# Substitutions in a minibinder against ribosomal protein uL6

The target was large ribosomal subunit protein uL6 from Maridesulfovibrio salexigens: MSRIGKKPIDIPSGVEVTVGADVVSVKGPKGTITTPVHPMVSFTVADNAVEVKRSGDSRQERAQHGLHRSLLANCIEGVSKGFSKTLEVVGVGYKVNVQGKNIVLNVGFSHPVNYELPAGIEASAEGNTKLTISGVDKQLVGEVAAQLRRVRPPEPYKGKGIKYIDEQIRRKAGKSGK

The starting design was a 78-residue helical minibinder: QEEREKEELDDRGSAADLFRDFYEFYEDEDEDDIYEDFFALFSERGLRRMLRDALENMNPDDELMRELARRLRERLAQ

This is the structural model for those sequences.
């Protein structure tokens, strides 16, 4: 029998997984999220775990199985622990402020940049230079963080811009002398 | 149907993060199959977006994202 993706996904306390015809619904302390049901993939909820199965071993079936197992595991983690990404604003005079669902970036343009957070995403700032984006949807958290970074990506000389907290900026040193 | 599925996946967000999860579950498989199976889930537009995201978020020591980007370039260049 295939061993890939056969390991059940643990369901933490406070999380409920409901398998429907078109979607799997995952409800937990931090909210509710859904992931689609694919015809090649089935789900069995038992005890405190969910098993994700595929109908066969073709390339398409393996791909869909791995995809939908990954999506469901992320839903379960998202509604229980949540996901976050932290950005750092680097540069003299550069700053970030959070006003409810609106993020204000002062990052070297002639005007502040406003970014409206989508539903299900929260933000907080620390010391005007660190911005944390959080939510239950792992891919949405990542996309929001990426969009914010694209407002002013870090430049290679002084490293000014918006970077991920763990990002190593590729710096260009001065030209080598002769 | 399949095209709509790819379009939905293409628009879902960070595929690079999704790939880390996919790769971890398939670690015992032939490595070429892992990449080819994952890429088959996306349209060409989605693969180009995935390459952009991998390159933008690639730290120097992120071997998985570096290899993902290398294989995406090869796939998209053919």
């Amino acid at each position: 029998m295939s061993r890939i993706g056969k390991k059940p996904i643990d369901i933490p306390s406070g999380v409920e997984v409901t398998v429907g015809a078109d979607v799997v619904s995952v409800k937990g302390p931090k909210g509710t999220i859904t992931t689609p049901v694919h015809p090649m993939v089935s789900f069995t909820v038992a005890d405190n775990a969910v098993e994700v199965k595929r109908s066969g071993d073709s390339r398409q079936e393996r791909a869909q199985h791995g995809l939908h197992r990954s999506l469901l595991a992320n839903c379960i983690e998202g509604v229980s622990k949540g996901f976050s990404k932290t950005l750092e604003v680097v540069g003299v005079g550069y700053k970030v402020n959070v006003q409810g669902k609106n993020i204000v970036l002062n990052v070297g343009f002639s005007h502040p940049v406003n970014y409206e957070l989508p539903a299900g995403i929260e933000a907080s700032a620390e010391g005007n230079t660190k911005l944390t984006i959080s939510g239950v949807d792992k891919q949405l958290v990542g996309e929001v963080a990426a969009q914010l970074r694209r407002v002013r990506p870090p430049e290679p000389y002084k490293g000014k811009g918006i970077k991920y907290i763990d990002e190593q900026i590729r710096r260009k040193a001065g030209k080598s002398g002769k | 149907q399949e095209e709509r599925e790819k379009e939905e996946l293409d628009d879902r967000g960070s595929a690079a993060d999704l790939f880390r999860d996919f790769y971890e579950f398939y670690e015992d498989e032939d490595e070429d199959d892992i990449y080819e199976d994952f890429f088959a889930l996306f349209s060409e537009r989605g693969l180009r977006r995935m390459l952009r995201d991998a390159l933008e978020n690639m730290n120097p020591d992120d071997e998985l994202m570096r290899e993902l980007a290398r294989r995406l370039r090869e796939r998209l260049a053919q």

All structures and binding effects here were computed rather than measured, so each is a prediction.

At the start, binder Leu9, Leu18, Phe22, Phe25 and Leu41 lay against the target helix spanning Ala63 to Ala73. Binder Asp33, Glu36 and Asp37 clustered around target Arg59, while binder Arg12 reached target Gln139. The binder's fourth helix and the following loop met target Arg150, Tyr164 and Gln168. This was the first working design.

## 1. p.Glu56Asp + p.Asn57Val

On a quick pass, p.Glu56Asp + p.Asn57Val seemed neutral for predicted binding. The shorter Asp56 kept the salt bridge to target Arg150 and the backbone hydrogen bond with Arg149. Val57 still touched target Tyr164 without hydrogen bonding to it, suggesting that this bond was dispensable or compensated. Neither substitution was kept.

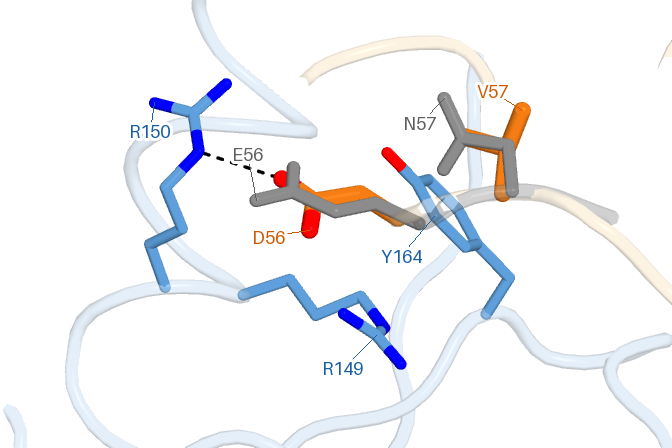
p.Glu56Asp + p.Asn57Val beside target Arg149, Arg150 and Tyr164, with old side chains gray, new ones orange and target residues blue. Throughout, dashed lines are the polar contacts of just the one model drawn; only those that persist from model to model count as bonds in the text.

## 2. p.Asp37Asn

In the binder, p.Asp37Asn was predicted to strengthen binding. Asp37, on the third helix, had formed salt bridges with target Arg59 and Arg62, whereas Asn37 hydrogen bonded to Arg59 and stayed against Ala63. With binder Asp33 and Glu36 nearby, a neutral amide may have eased the crowding of negative charge. This variant became the working design.

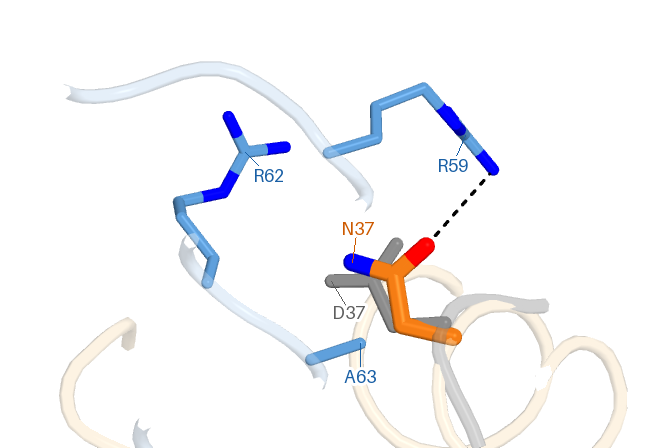
p.Asp37Asn beside target Arg59, Arg62 and Ala63.

## 3. p.Ser14Asn + p.Asp53Asn

With p.Ser14Asn + p.Asp53Asn, computed binding came out weaker than for the working design. Loop residue Asn14 retained the main-chain pairing with target Gln139 and the contact with Gly142. Asn53, on the fourth helix, escaped the repulsion from target Glu143 but gave up the salt bridge to Arg150. That trade may have been costly, though the pair did not isolate it. Both were discarded.

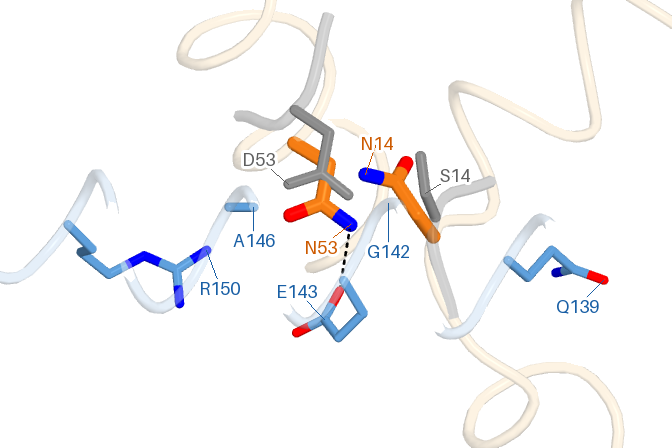
p.Ser14Asn + p.Asp53Asn with target Gln139, Gly142, Glu143 and Arg150.

## 4. p.Phe42Leu

At first look, p.Phe42Leu seemed to hurt predicted binding. Neither side chain at this loop position held a lasting contact with the target, so direct contacts did not explain the result. Elsewhere, binder Arg12 and Ser14 lost hydrogen bonds to target Gln139, hinting that the ring supported the binder's shape. Phe42 stayed.

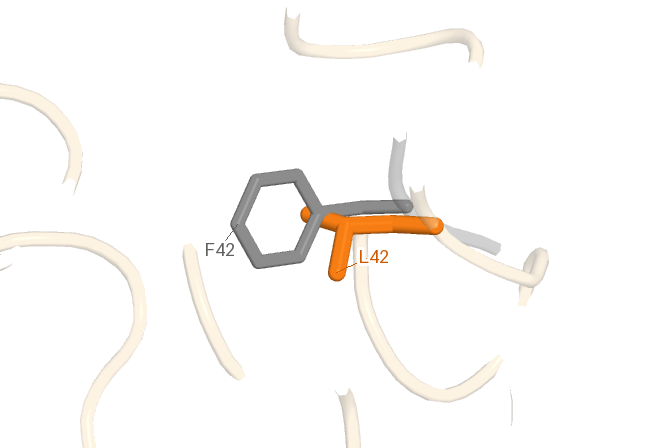
p.Phe42Leu, with no target residue near enough to draw.

## 5. p.Glu24Arg

The binder substitution p.Glu24Arg weakened modelled binding. Glu24, on the second helix, had hydrogen bonded to target Ile4 backbone to backbone, while Arg24 found no stable partner. A positive charge may have been unwelcome near target Arg3 and Lys6. Glu24 was retained.

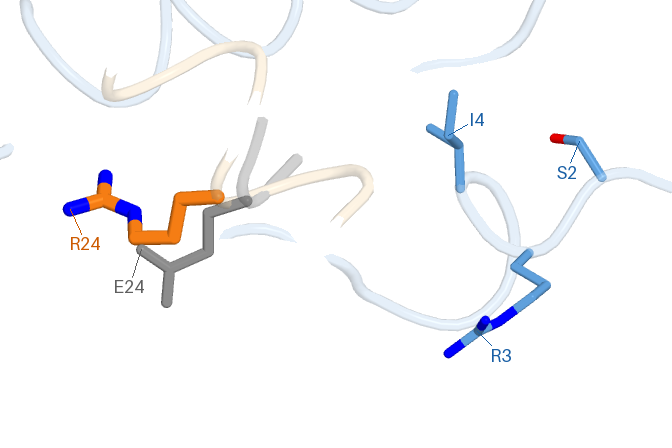
p.Glu24Arg near target Ser2, Arg3 and Ile4.

## 6. p.Phe25Glu

With p.Phe25Glu, predicted binding came out far weaker than for the working design. The Phe25 ring had reached from the second helix to target Ile4, Arg69 and Ala73. Glu25 gained a salt bridge to Arg69 but left Ile4 and Ala73, and the charge pair apparently could not replace that nonpolar packing. The variant was dropped.

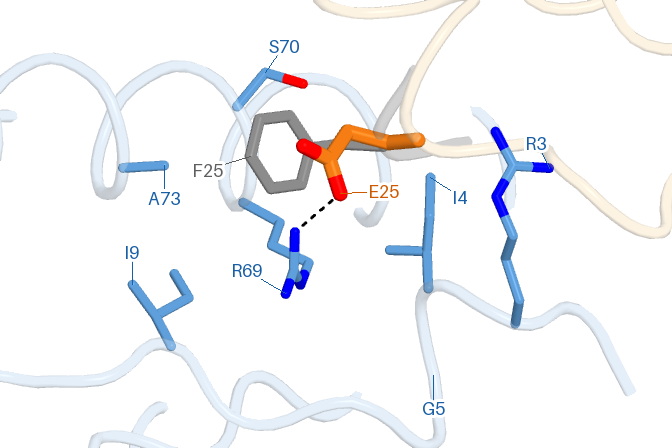
p.Phe25Glu among target Ile4, Arg69, Ser70 and Ala73.

## 7. p.Ser14Asn + p.Asp17Glu

On a quick pass, p.Ser14Asn + p.Asp17Glu seemed to help predicted binding. Asn14 rested against target Gln139 and Gly142, and backbone hydrogen bonding with Gln139 passed to binder Gly13. Glu17, on the second helix, only grazed target Lys85, with which Asp17 had formed a salt bridge. The loop may have settled more favorably, but neither substitution could be credited alone. Both entered the working design.

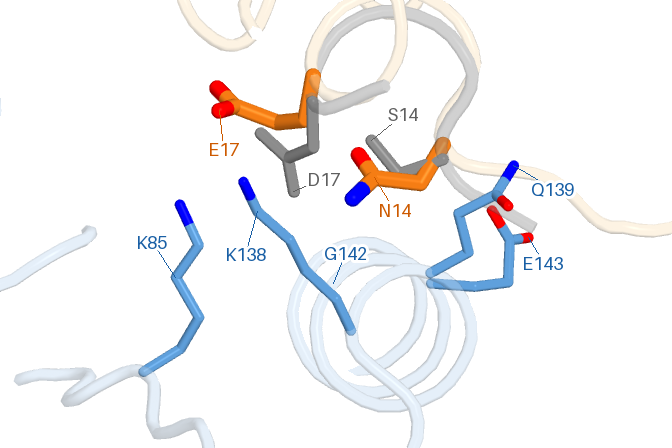
p.Ser14Asn + p.Asp17Glu with target Lys85, Gln139 and Gly142.

## 8. p.Asp53Asn

By itself, p.Asp53Asn in the binder was predicted to weaken binding. Asn53 again lost the salt bridge to target Arg150 and scarcely reached either it or Glu143. This suggested that the attraction to Arg150 outweighed the repulsion from Glu143, consistent with variant 3. Asp53 stayed.

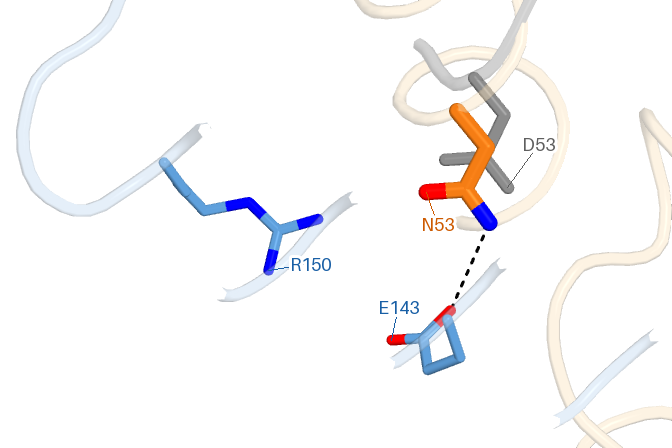
p.Asp53Asn beside target Glu143 and Arg150.

## 9. p.Tyr23Asp + p.Asn59His

With p.Tyr23Asp + p.Asn59His, computed binding came out much weaker than for the working design. Tyr23, on the second helix, had lain against target Arg3 and made a backbone hydrogen bond with it. Asp23 held neither contact, despite its complementary charge. In the loop after the fourth helix, His59 lost the hydrogen bonds Asn59 had made to the target backbone at Asp166 and Gln168. Either change could have been responsible, and neither was kept.

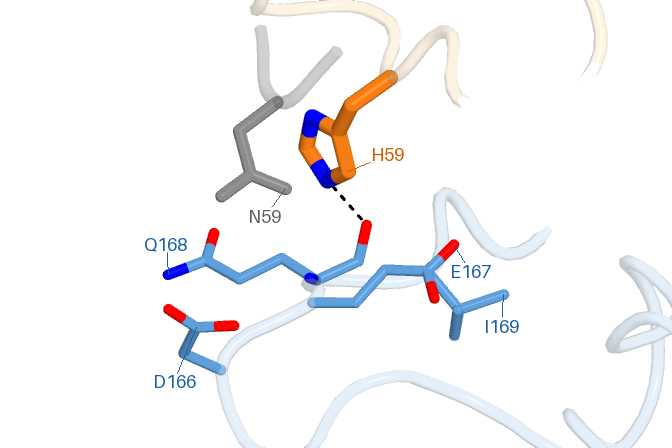
p.Asn59His beside target Asp166, Glu167 and Gln168.

## 10. p.Leu41Tyr

At first look, p.Leu41Tyr seemed to hurt predicted binding severely. Leu41, on the third helix, had sat against target Ala63 and Leu67. The variant could not be placed reliably on the target, so a poor fit of the larger, more polar ring remained a guess. The working design was unchanged.

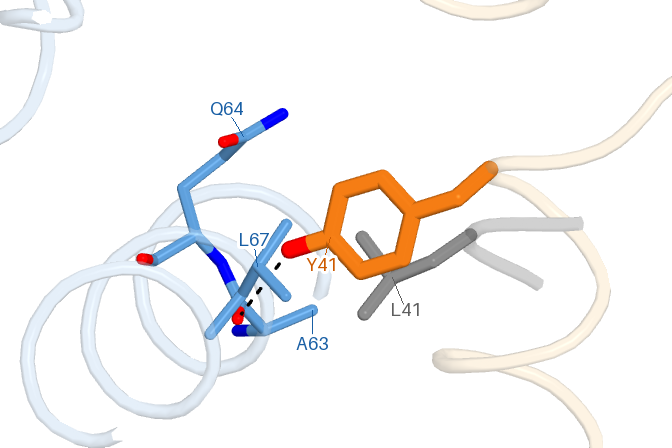
p.Leu41Tyr with target Ala63, Gln64 and Leu67.

## 11. p.Arg52Leu + p.Pro60Leu

In the binder, p.Arg52Leu + p.Pro60Leu weakened modelled binding. Leu52 removed a positive charge near target Arg150 but made no lasting contact itself. Loop residue Leu60 touched target Glu167, whereas Pro60 had touched Gln168. Losing proline's rigidity may have outweighed any electrostatic relief, though the effects were not separated. Both were set aside.

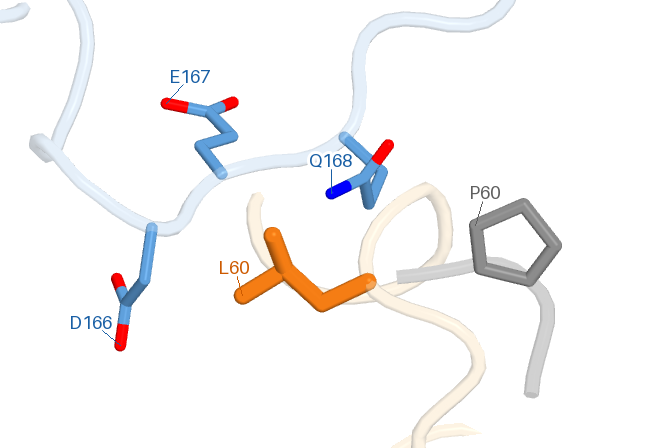
p.Pro60Leu near target Asp166, Glu167 and Gln168, with the old binder overlaid on the new pose.

## 12. p.Tyr23Thr

With p.Tyr23Thr, predicted binding came out far weaker than for the working design. Thr23 lost hold of target Arg3 and merely brushed Met1. Binder Glu24 and Tyr26 also lost backbone hydrogen bonds with target Ile4 and Arg3. As with Asp23, a small side chain may have failed to support this segment against the target's N-terminus. Tyr23 was retained.

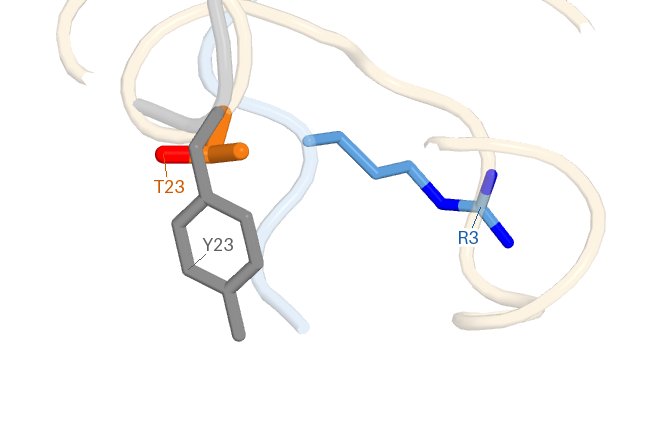
p.Tyr23Thr beside target Arg3.

## 13. p.Tyr26Glu + p.Glu27Trp

On a quick pass, p.Tyr26Glu + p.Glu27Trp seemed to leave predicted binding about the same. In this loop, Glu26 gave up the tyrosine's contacts with target Arg3 and Arg62. Trp27 leaned on target Ile4, replacing contacts with Lys6 and His65 and a salt bridge to Arg54. That packing, and a new salt bridge from binder Glu29 to target Arg62, may have compensated. Binder Tyr23 also left target Arg3, and binder Glu24 lost its bond to target Ile4, so those contacts were not always essential. The pair was not adopted.

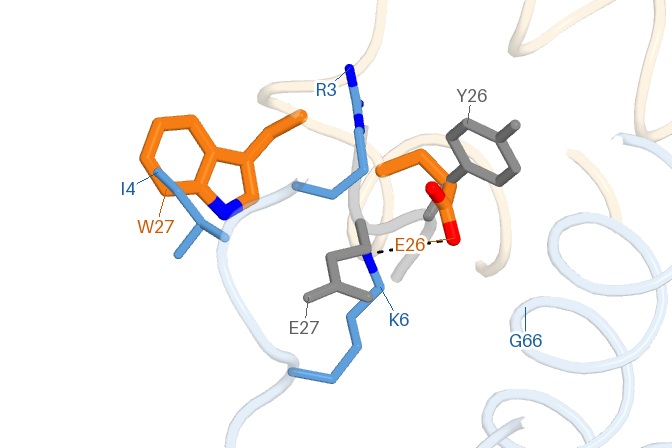
p.Tyr26Glu + p.Glu27Trp near target Arg3, Ile4, Lys6 and Gly66, with the old binder overlaid on the new pose.

## 14. p.Leu18Tyr

The binder substitution p.Leu18Tyr greatly weakened computed binding. On the second helix, Tyr18 kept the leucine's contact with target Gln139 and added Leu67, but binder Arg12 and Asn14 lost their grip on Gln139. The bulkier ring may have displaced these neighbors. Leu18 stayed.

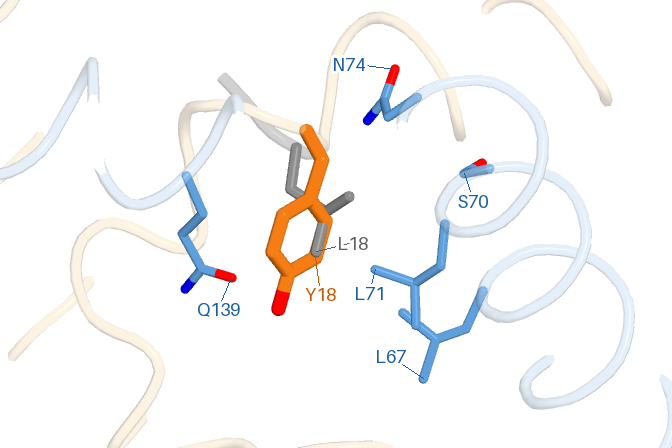
p.Leu18Tyr among target Leu67, Leu71 and Gln139.

## 15. p.Arg12Tyr + p.Pro60Leu

With p.Arg12Tyr + p.Pro60Leu, modelled binding came out much weaker than for the working design. Tyr12, on the first helix, lay against target Leu71 and Gln139 but lacked the arginine's hydrogen bond to Gln139. Leu60 lost the contact with target Gln168. Since Leu60 had also appeared in variant 11, the drop could not be pinned on Tyr12. Neither was kept.

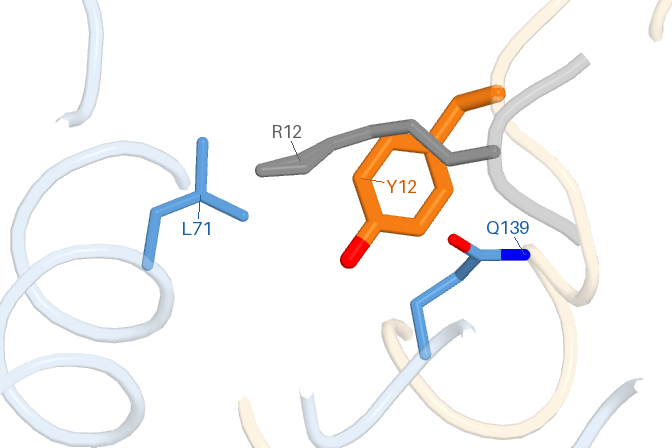
p.Arg12Tyr beside target Leu71 and Gln139.

## 16. p.Leu41Val

At first look, p.Leu41Val seemed to hurt predicted binding badly. Val41 lost target Ala63 and only skimmed Gln60, Gln64 and Leu67, while binder Arg12 and Asn14 came away from target Gln139. Taken with Tyr41, this suggested a site that needed leucine's reach without extra bulk. The variant was dropped.

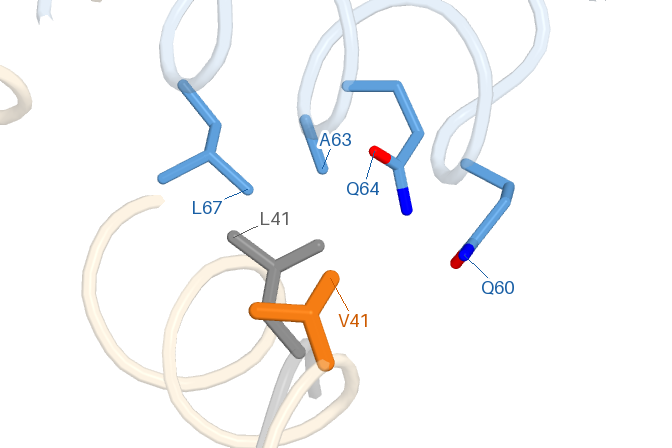
p.Leu41Val with target Gln60, Ala63, Gln64 and Leu67.

## The resulting design

The best design carried p.Ser14Asn + p.Asp17Glu + p.Asp37Asn: QEEREKEELDDRGNAAELFRDFYEFYEDEDEDDIYENFFALFSERGLRRMLRDALENMNPDDELMRELARRLRERLAQ

It was predicted to bind far better than the start, and its interface was modelled with confidence.

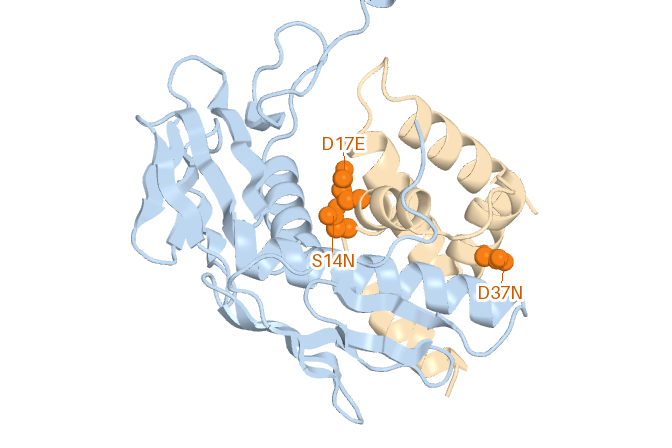
The whole final complex, with the target pale blue, the binder pale orange and the side chains changed from the start as orange spheres.

## What this target wants from a binder

The predictions favored a closely fitted nonpolar core, with an aromatic ring at binder position 25 against target Ile4, Arg69 and Ala73, and leucine at 41 against target Ala63 and Leu67. Binder Phe22 shared this surface but was never varied. Around target Gln139, they favored binder Leu18 and the Asn14 and Glu17 pair, with Arg12 supplying a hydrogen bond.

The preferred charge depended on the site: a neutral amide at binder position 37 facing target Arg59, but an acid at 53 facing target Arg150. Binder Tyr23 and Glu24 suited the target's N-terminus, and binder Phe42 mattered without steady contact. Support for binder Arg12, Asn59 and Pro60 came only from paired substitutions, while positions 26 and 27 tolerated a joint change.

On the binder, the predictions argued against tyrosine at 18 or 41, smaller side chains at 23, 41 or 42, arginine at 24, neutralizing Asp53, and trading the ring at 25 for a salt bridge.